Nanobody Recognition of a Salmonid Immunoglobulin-like Domain

The target was an immunoglobulin-like domain from a salmonid fish, and the binder was a nanobody, a single antibody domain of 115 residues. The site posed a mixed chemical problem. Its strands offered a greasy surface of phenylalanine, valine, isoleucine and leucine, but lysines and arginines lay around and between these residues, and a lone glutamate sat among them. A binder therefore had to bury nonpolar side chains while coping with a strongly basic neighborhood.

Target sequence: MAESRDHDEFKLTPQNKVETYVDHEVTLPCHLSPEISAVAMTIRWFKKTQCIYLYKRGQVTEVRGYKGRLSLITQELERGNVSLKLERFRMSDRGVYICQVIHGKQLREVAVGLNGK

Starting binder sequence: QVQLQESGGGLVQAGGSLRLSCAVSGITFSNYSMYWYRQAPGKQRELVAIIFVIGIAGYADSAKGRFTISRDNTKNTVYLQMDNLKPEDTAVYYCNARYDEESYWGQGTQVTVSS

Structure prediction before any mutation:
């Protein structure tokens, strides 16, 4: 019954598809369960073979073609919300994204489908 | 010790198929994203395909529609099925395992596609 070792372990909440419209802002959801702080974690977002966003040690790296359109919600990291905001949606942004979170010996991933019109 | 060993390369005529395998030992295979790269003579090594820990695949444009990456976590093996091969696919193919900043490489297997 007691889960004495749960406070360091996490999962990512399963995700569904997200739909939006051209020029709208959309959030690609990715949440830790339980809601532990992700501030000290490594967070990578992928589209196809490309890492498009990297957060590590408080520093952010984003791909040049996306610069200015991608962001994490920094204050939400403390609550385990590592969702990616994508501004000014374009039809070329459609597809499957992978949220990858690494902490210690744990690596967790979820897929988020993004569609729009 | 971590070992990645590719196999399945060889000489094939254009239009043919090959299946590459990469057997992995010395790590917890299911925790690693697996990659296939290739390097043709005089060219930079290029990413061909990735299979994420959750089993979703991504492909470079040159591989899309012709190549299929897959993994079998019970056999600690990643595969690259290559169909409709072209002479420009001629390269040494490398298997790569990644976890955060950890990266391990195989020695590569030669694929040669004759016209």
């Amino acid at each position: 019954m007691a889960e004495s070792r749960d406070h360091d372990e996490f999962k990512l909440t399963p995700q569904n598809k997200v739909e939006t419209y051209v020029d709208h802002e959309v959030t690609l959801p990715c949440h830790l369960s339980p809601e532990i702080s992700a501030v000290a974690m490594t967070i990578r977002w992928f589209k196809k073979t490309q890492c498009i966003y990297l957060y590590k040690r408080g520093q952010v790296t984003e791909v040049r073609g996306y610069k200015g359109r991608l962001s994490l919600i920094t204050q939400e990291l403390e609550r385990g919300n590592v969702s990616l905001k994508l501004e000014r949606f374009r039809m070329s942004d459609r597809g499957v994204y992978i949220c990858q979170v690494i902490h210690g010996k744990q690596l967790r991933e979820v897929a988020v489908g993004l569609n729009g019109k | 010790q971590v070992q990645l060993q590719e196999s399945g390369g060889g000489l094939v005529q254009a239009g043919g198929s090959l299946r590459l395998s990469c057997a992995v030992s010395g790590i917890t295979f299911s925790n690693y994203s697996m990659y296939w790269y290739r390097q043709a003579p005089g060219k930079q090594r290029e990413l061909v395909a990735i299979i994420f820990v959750i089993g979703i695949a991504g492909y470079a444009d040159s591989a899309k529609g012709r190549f299929t990456i897959s993994r079998d976590n019970t056999k600690n093996t990643v595969y690259l099925q290559m169909d409709n091969l072209k002479p420009e696919d001629t390269a040494v193919y490398y298997c790569n395992a990644r976890y955060d900043e950890e990266s391990y490489w195989g020695q590569g297997t030669q694929v040669t596609v004759s016209s």

Both chains were numbered sequentially from their first residue, so binder numbers may differ from those of standard antibody schemes. The structures and the changes in binding alike were computed; none was measured.

In the starting model, the binder's second and third binding loops did most of the work. In the second loop, Phe52 lay against target Phe46, Ile98 and Glu109, while Val53 and Ile54 each formed a backbone hydrogen bond to target Glu109. In the third, Tyr99 covered target Ile102, Lys105, Gln106 and Leu107, and Asp100 and Glu101 formed salt bridges with target Lys56. Each mutant below was built on the current lead, which at first was this starting design.

The first mutant carried one swap in the second loop, Ile54→Arg. It ranked far lower, and the starting design remained the current lead. Ile54 had rested against target Glu109, Val110 and Ala111, besides making its backbone hydrogen bond to Glu109. With arginine there, the modelling gave no placement that could be trusted. A likely reason is that a long, charged side chain suited the nonpolar Val110 and Ala111 poorly, even with an acidic residue nearby.

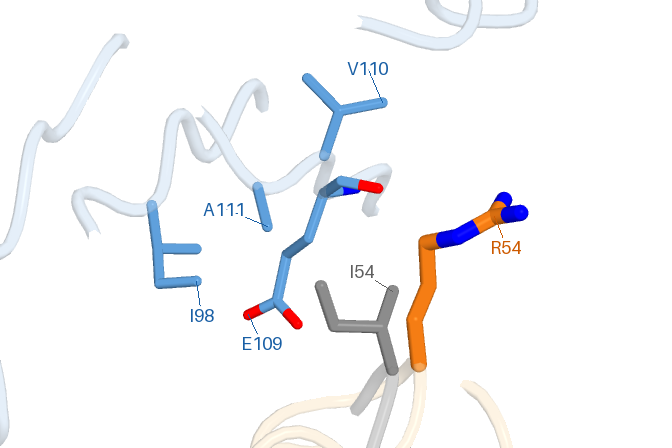
Binder swap Ile54→Arg near target Ile98, Glu109, Val110 and Ala111, with the old side chain in gray, the new one in orange and the target residues in blue. These views use one predicted model apiece and draw its polar contacts as dashes; the description keeps to bonds found in a majority of the models.

The next mutant combined Gly58→Ala at the end of the second loop with Tyr99→Phe in the third. Predicted binding was improved, and both swaps were carried into the new current lead. Ala58 gained contact with target Lys48 and Thr49, which Gly58 had only grazed. Phe99 kept the packing of Tyr99 against Ile102, Lys105, Gln106 and Leu107 but lost the side chain's hydrogen bonds to the target backbone at 104 to 106. Those bonds were evidently not essential in this pairing, though the share of each swap could not be separated.

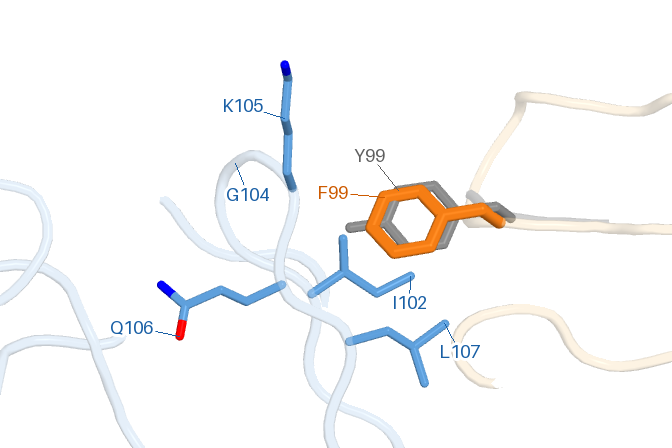
Binder swap Tyr99→Phe beside target Ile102, Gly104, Lys105, Gln106 and Leu107.

Ser33→Phe, in the first loop, was then paired with Val53→Leu in the second. This mutant ranked lower, and the current lead stood. Ser33 had made only marginal contact with target Gln100 and Glu109, whereas Phe33 lay against Gln100 and Leu107. Leu53 kept Val53's contacts with Leu107 and Glu109, including the backbone hydrogen bond, and Glu101 even gained a salt bridge with target Arg57. The contacts therefore do not explain the loss, and neither swap can be singled out.

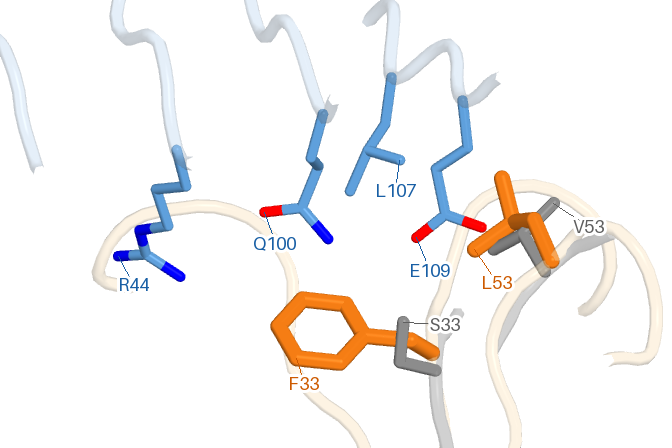
Binder swaps Ser33→Phe and Val53→Leu near target Arg44, Gln100, Leu107 and Glu109.

Another double mutant joined Asn31→Val in the first loop to Glu101→Asp in the third. Predicted affinity was about the same, and neither swap was carried forward. Residue 31 stayed at the fringe of target Leu107 in both forms. Asp101 formed salt bridges with target Arg44, Lys56 and Arg57, where Glu101 in the current lead had reached only Lys56, but Ile54 lost its contact with Ala111. Both acids could pair with this basic patch, which may be why the exchange was tolerated.

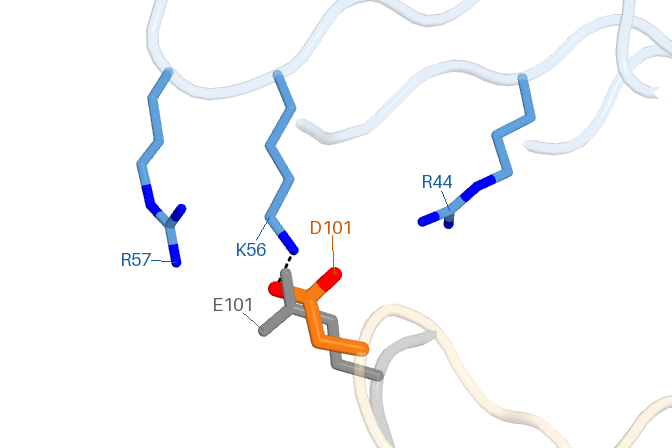
Binder swap Glu101→Asp beside target Arg44, Lys56 and Arg57.

Ile56→Ala trimmed a nonpolar side chain in the second loop. The mutant was predicted to bind about as well as the current lead, which was kept. Ile56 had packed against target Ile98; Ala56 only brushed it. The isoleucine's contact probably contributed little, since most of it could be removed without a clear penalty.

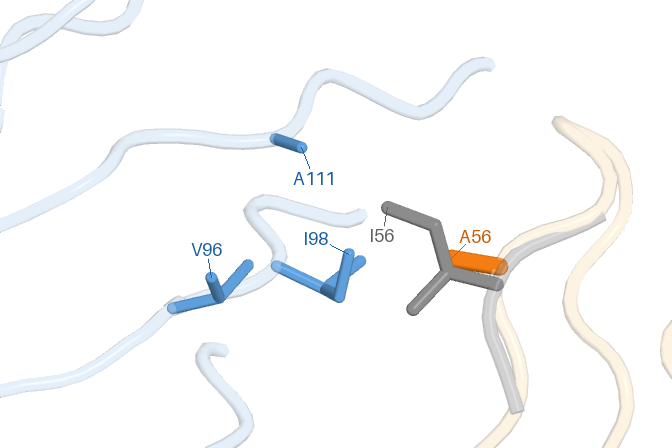
Binder swap Ile56→Ala near target Val96, Ile98 and Ala111.

Asp100→Ile replaced an acid in the third loop with a nonpolar residue. Predicted binding was greatly reduced, and Asp100 was retained. In the current lead, Asp100 formed salt bridges with target Arg44 and Lys56 and also touched Ile102. Ile100 kept the contact with Ile102 and added one with Lys105, but it had no charge to offer the two basic residues, and Phe99 lost its own contact with Ile102. Loss of the negative charge is the simplest explanation.

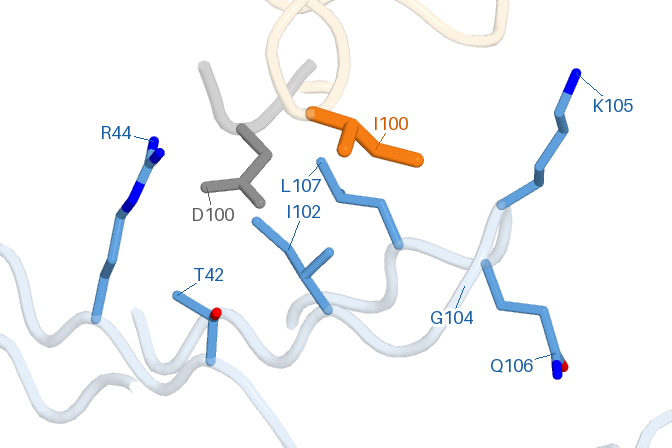
Binder swap Asp100→Ile near target Arg44, Ile102, Lys105 and Leu107.

Asp100→Asn tested the same position with a side chain of similar size but no charge. This mutant also ranked lower, though by a smaller margin, and the current lead was unchanged. Asn100 still touched target Ile102 and made a backbone hydrogen bond to Arg44, but the salt bridges with Arg44 and Lys56 were gone. Since the size hardly changed, the missing charge again seems the likeliest cause.

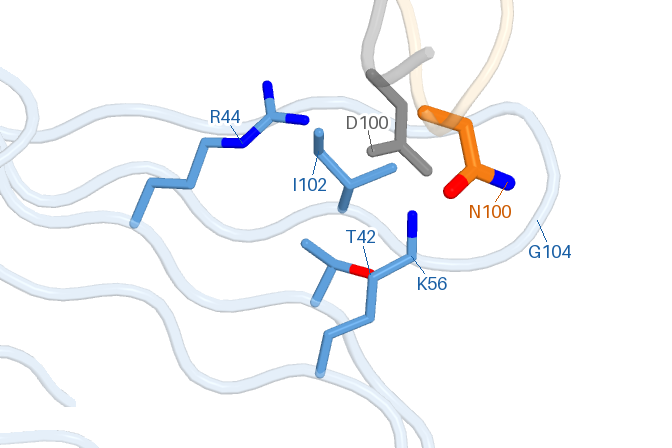
Binder swap Asp100→Asn beside target Arg44, Lys56, Ile102 and Gly104.

In the next mutant, Ile50→Glu in the second loop accompanied Phe99→Trp in the third. It ranked far lower, and neither swap was kept. Ile50 had packed on target Thr49, and Phe99 on Ile102, Lys105, Gln106 and Leu107. The model of the double mutant was too uncertain to show what replaced those contacts. Placing a charge where a nonpolar side chain had been may have hurt, but this pair could not show which swap mattered more.

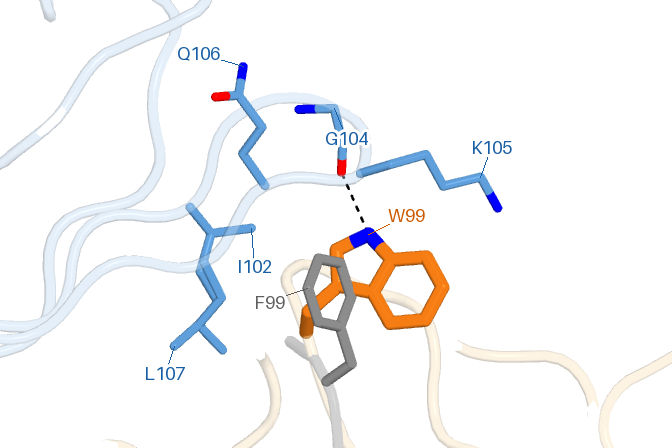
Binder swap Phe99→Trp near target Ile102, Lys105, Gln106 and Leu107.

Asp100→Phe put a large aromatic ring in place of the acid. Predicted affinity was far lower, and the current lead held. The salt bridges of Asp100 with target Arg44 and Lys56 could not survive the swap, because phenylalanine carries no charge. No reliable arrangement of the mutant emerged, so any new contacts remain unknown; the lost charge, perhaps aggravated by the added bulk, is a reasonable inference.

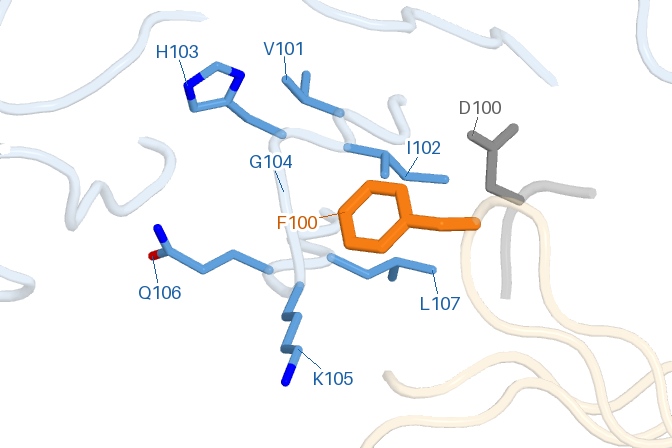
Binder swap Asp100→Phe, laid onto the earlier design's pose, near target Ile102, Lys105, Gln106 and Leu107.

Val53→Arg introduced a positive charge into the second loop. The mutant ranked far lower and was set aside. Arg53 kept the contacts with target Leu107 and Glu109 and the backbone hydrogen bond to Glu109, and its side chain added a hydrogen bond to the backbone of Leu107. It also lay close to target Arg108, however, and repulsion between the two like charges probably outweighed the gain.

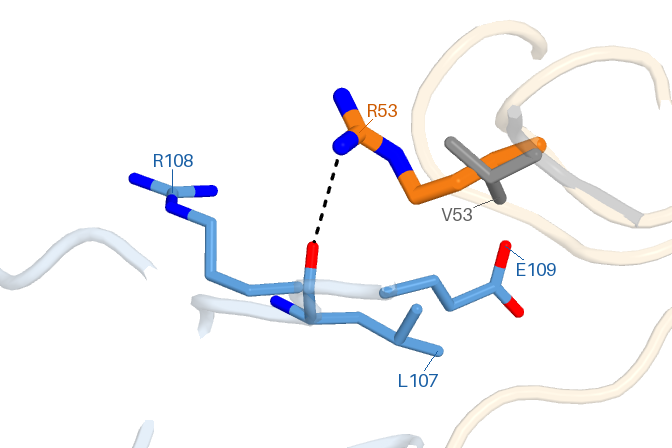
Binder swap Val53→Arg beside target Leu107, Arg108 and Glu109.

Phe99→Glu and Asp100→Gln changed two neighbors in the third loop together. Predicted binding was greatly reduced, and the current lead kept both original residues. Glu99 merely skimmed target Arg44 and Ile102, losing the broad packing of Phe99. Gln100 touched Thr42 and Ile102 but made no salt bridge. The mutant thus gave up nonpolar cover and a well-paired charge at once, and their separate costs could not be told apart.

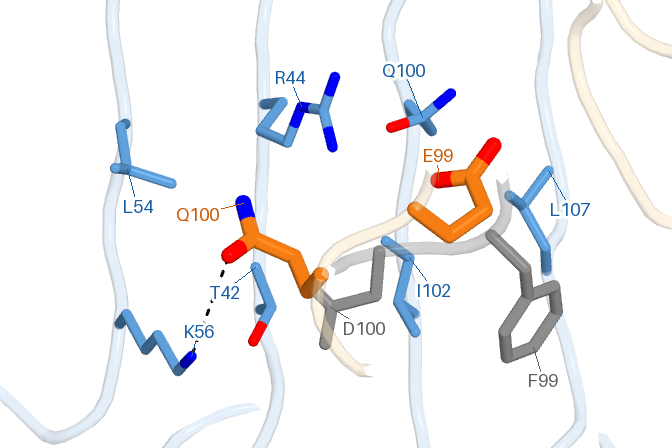
Binder swaps Phe99→Glu and Asp100→Gln near target Thr42, Arg44, Lys56, Ile102 and Leu107.

Phe99→Ile exchanged the aromatic ring for a smaller nonpolar side chain. Predicted affinity was about the same, so Phe99 stayed in the current lead. Ile99 kept contact with target Lys105 and Leu107 but lost Ile102 and Gln106. Elsewhere, Ser33 gained a hydrogen bond to target Gln100, Glu101 a salt bridge with Arg57, and binder Glu102 one with Lys105. These gains may have offset the thinner packing.

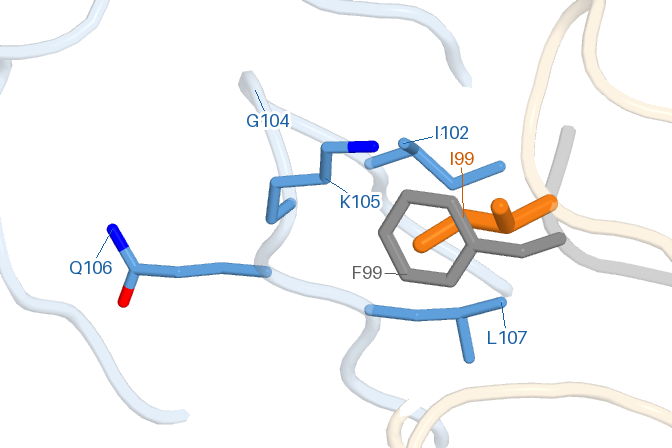
Binder swap Phe99→Ile beside target Ile102, Lys105, Gln106 and Leu107.

Glu101→Ile removed the other acid of the third loop that paired with the basic patch. The mutant ranked lower, and Glu101 was kept. Its salt bridge with target Lys56 disappeared, leaving Ile101 with only a glancing contact to the same lysine. A nonpolar side chain could not replace that charge pairing, which probably accounts for the decline.

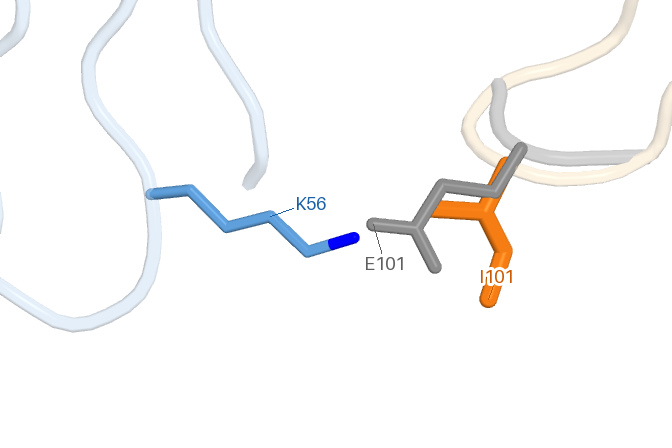
Binder swap Glu101→Ile near target Lys56.

Phe99→Trp was now tried alone. Predicted binding was reduced, and the current lead did not change. Trp99 touched the same four target residues as Phe99: Ile102, Lys105, Gln106 and Leu107. The one recorded loss lay elsewhere, where Ile54 no longer packed on Ala111. The larger ring may have fitted less comfortably, but the contacts give only weak support for that reading.

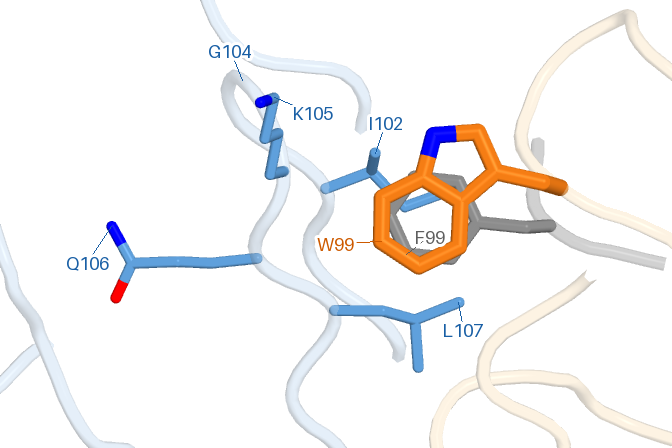
Binder swap Phe99→Trp, made alone, near target Ile102, Gly104, Lys105, Gln106 and Leu107.

Ile56→Phe enlarged the nonpolar side chain at a position already tried as alanine. The mutant ranked higher, and Phe56 joined the current lead. Ile56 had packed on target Ile98 alone; Phe56 covered both Val96 and Ile98. Wider nonpolar contact is a plausible source of the predicted gain.

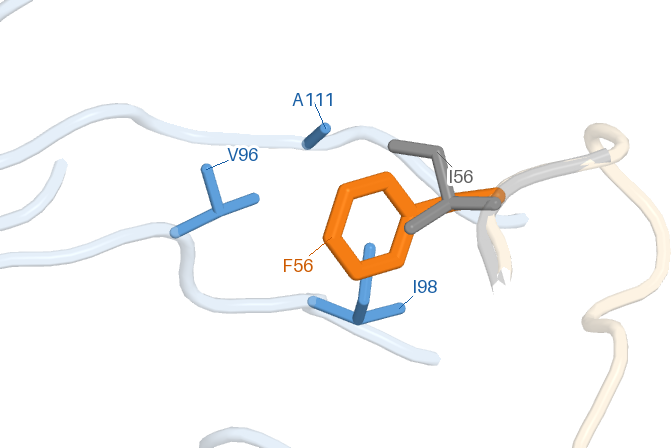
Binder swap Ile56→Phe against target Val96 and Ile98, with Ala111 nearby.

Phe52→Leu and Val53→Ile altered adjacent residues of the second loop. Predicted affinity was far lower, and the current lead retained Phe52 and Val53. Phe52 had packed on target Phe46, Ile98 and Glu109, and Val53 on Leu107 and Glu109, with its backbone hydrogen bond to the latter. The mutant had no dependable pose. Both new side chains were nonpolar, so loss of greasy character cannot be blamed; losing the aromatic ring at 52 may have mattered, but the pair left that unsettled.

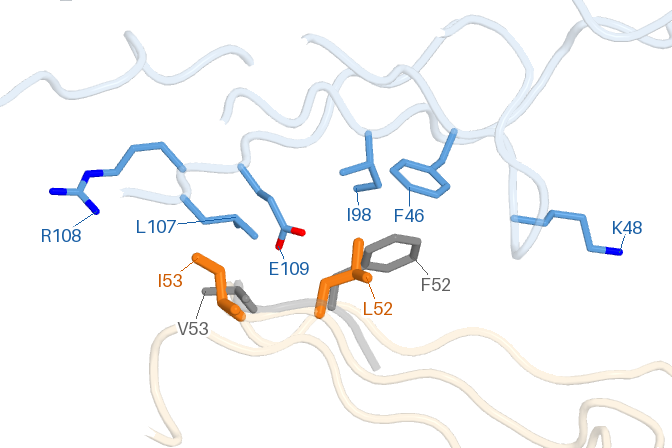
Binder swaps Phe52→Leu and Val53→Ile near target Phe46, Ile98, Leu107 and Glu109.

Ser33→Val returned to the first loop with a modest nonpolar side chain. Predicted binding was improved, and Val33 entered the current lead. Yet its contacts looked the same as those of Ser33: both only skirted target Gln100 and Glu109. The model therefore offers no clear reason for the gain.

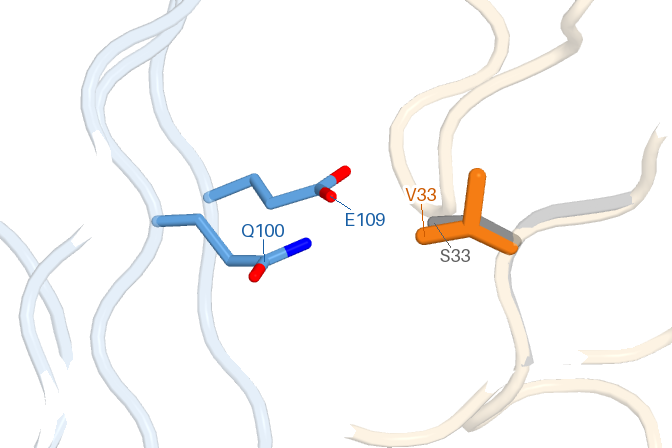
Binder swap Ser33→Val beside target Gln100 and Glu109.

Phe52→Tyr kept the aromatic ring and added a hydroxyl group. Predicted affinity was essentially unchanged, and Phe52 remained. Tyr52 held the packing on target Phe46, Ile98 and Glu109, and its side chain gained a hydrogen bond to the backbone of Lys48. That extra bond brought no clear predicted benefit, perhaps because the polar group gave up as much contact with water as it gained from the target.

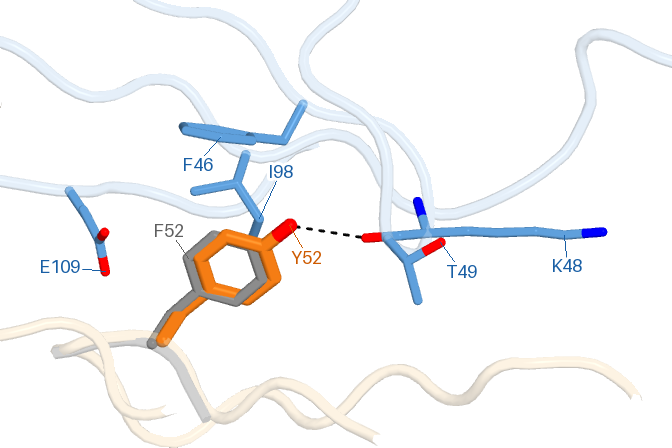
Binder swap Phe52→Tyr near target Phe46, Lys48, Ile98 and Glu109.

The overall best design was thus the lead carrying Ser33→Val, Ile56→Phe, Gly58→Ala and Tyr99→Phe. Its predicted affinity was far higher than that of the starting design, and its interface was modelled with confidence.

Final binder sequence: QVQLQESGGGLVQAGGSLRLSCAVSGITFSNYVMYWYRQAPGKQRELVAIIFVIGFAAYADSAKGRFTISRDNTKNTVYLQMDNLKPEDTAVYYCNARFDEESYWGQGTQVTVSS

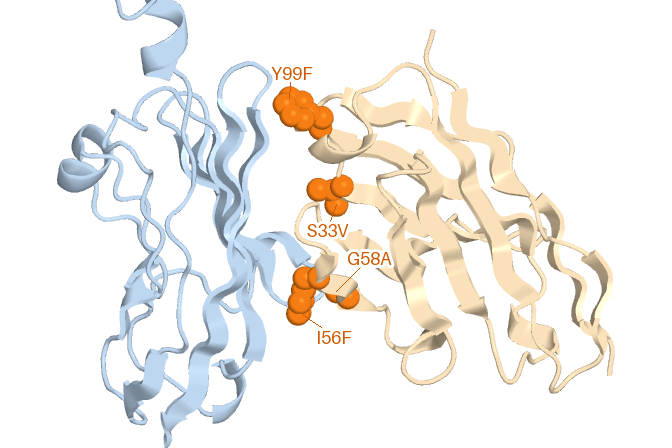
The whole final complex, with the target in pale blue, the binder in pale orange and the side chains that differ from the start, at 33, 56, 58 and 99, as orange spheres.

Taken together, the predictions favored a binder that joined a nonpolar second loop to an acidic edge on the third. Asp100 was the most clearly defined requirement: every uncharged replacement ranked lower, whether polar or greasy, which fits its pairing with target Arg44 and Lys56. Position 101 also favored an acid, with glutamate and aspartate predicted to be similar and isoleucine worse.

At position 99 the predictions favored a nonpolar side chain of moderate size. Phenylalanine and isoleucine ranked alike, tryptophan ranked lower, and glutamate failed in a pair that also removed Asp100. Position 56 tolerated alanine but gained from phenylalanine, which reached target Val96 and Ile98. An aromatic residue served well at 52, with or without a hydroxyl; leucine was tested only alongside a change at 53.

Val53 and Ile54 were best left nonpolar, since arginine at either was predicted to be very costly. Valine at 53 was the safest choice, although leucine and isoleucine were never tried there alone. Valine at 33 helped for reasons the contacts did not reveal, and alanine at 58 remained a promising but unisolated change. Above all, the predictions advised against adding positive charge near target Arg108, and against giving up the acids that faced Arg44, Lys56 and Arg57 for the sake of more greasy contact.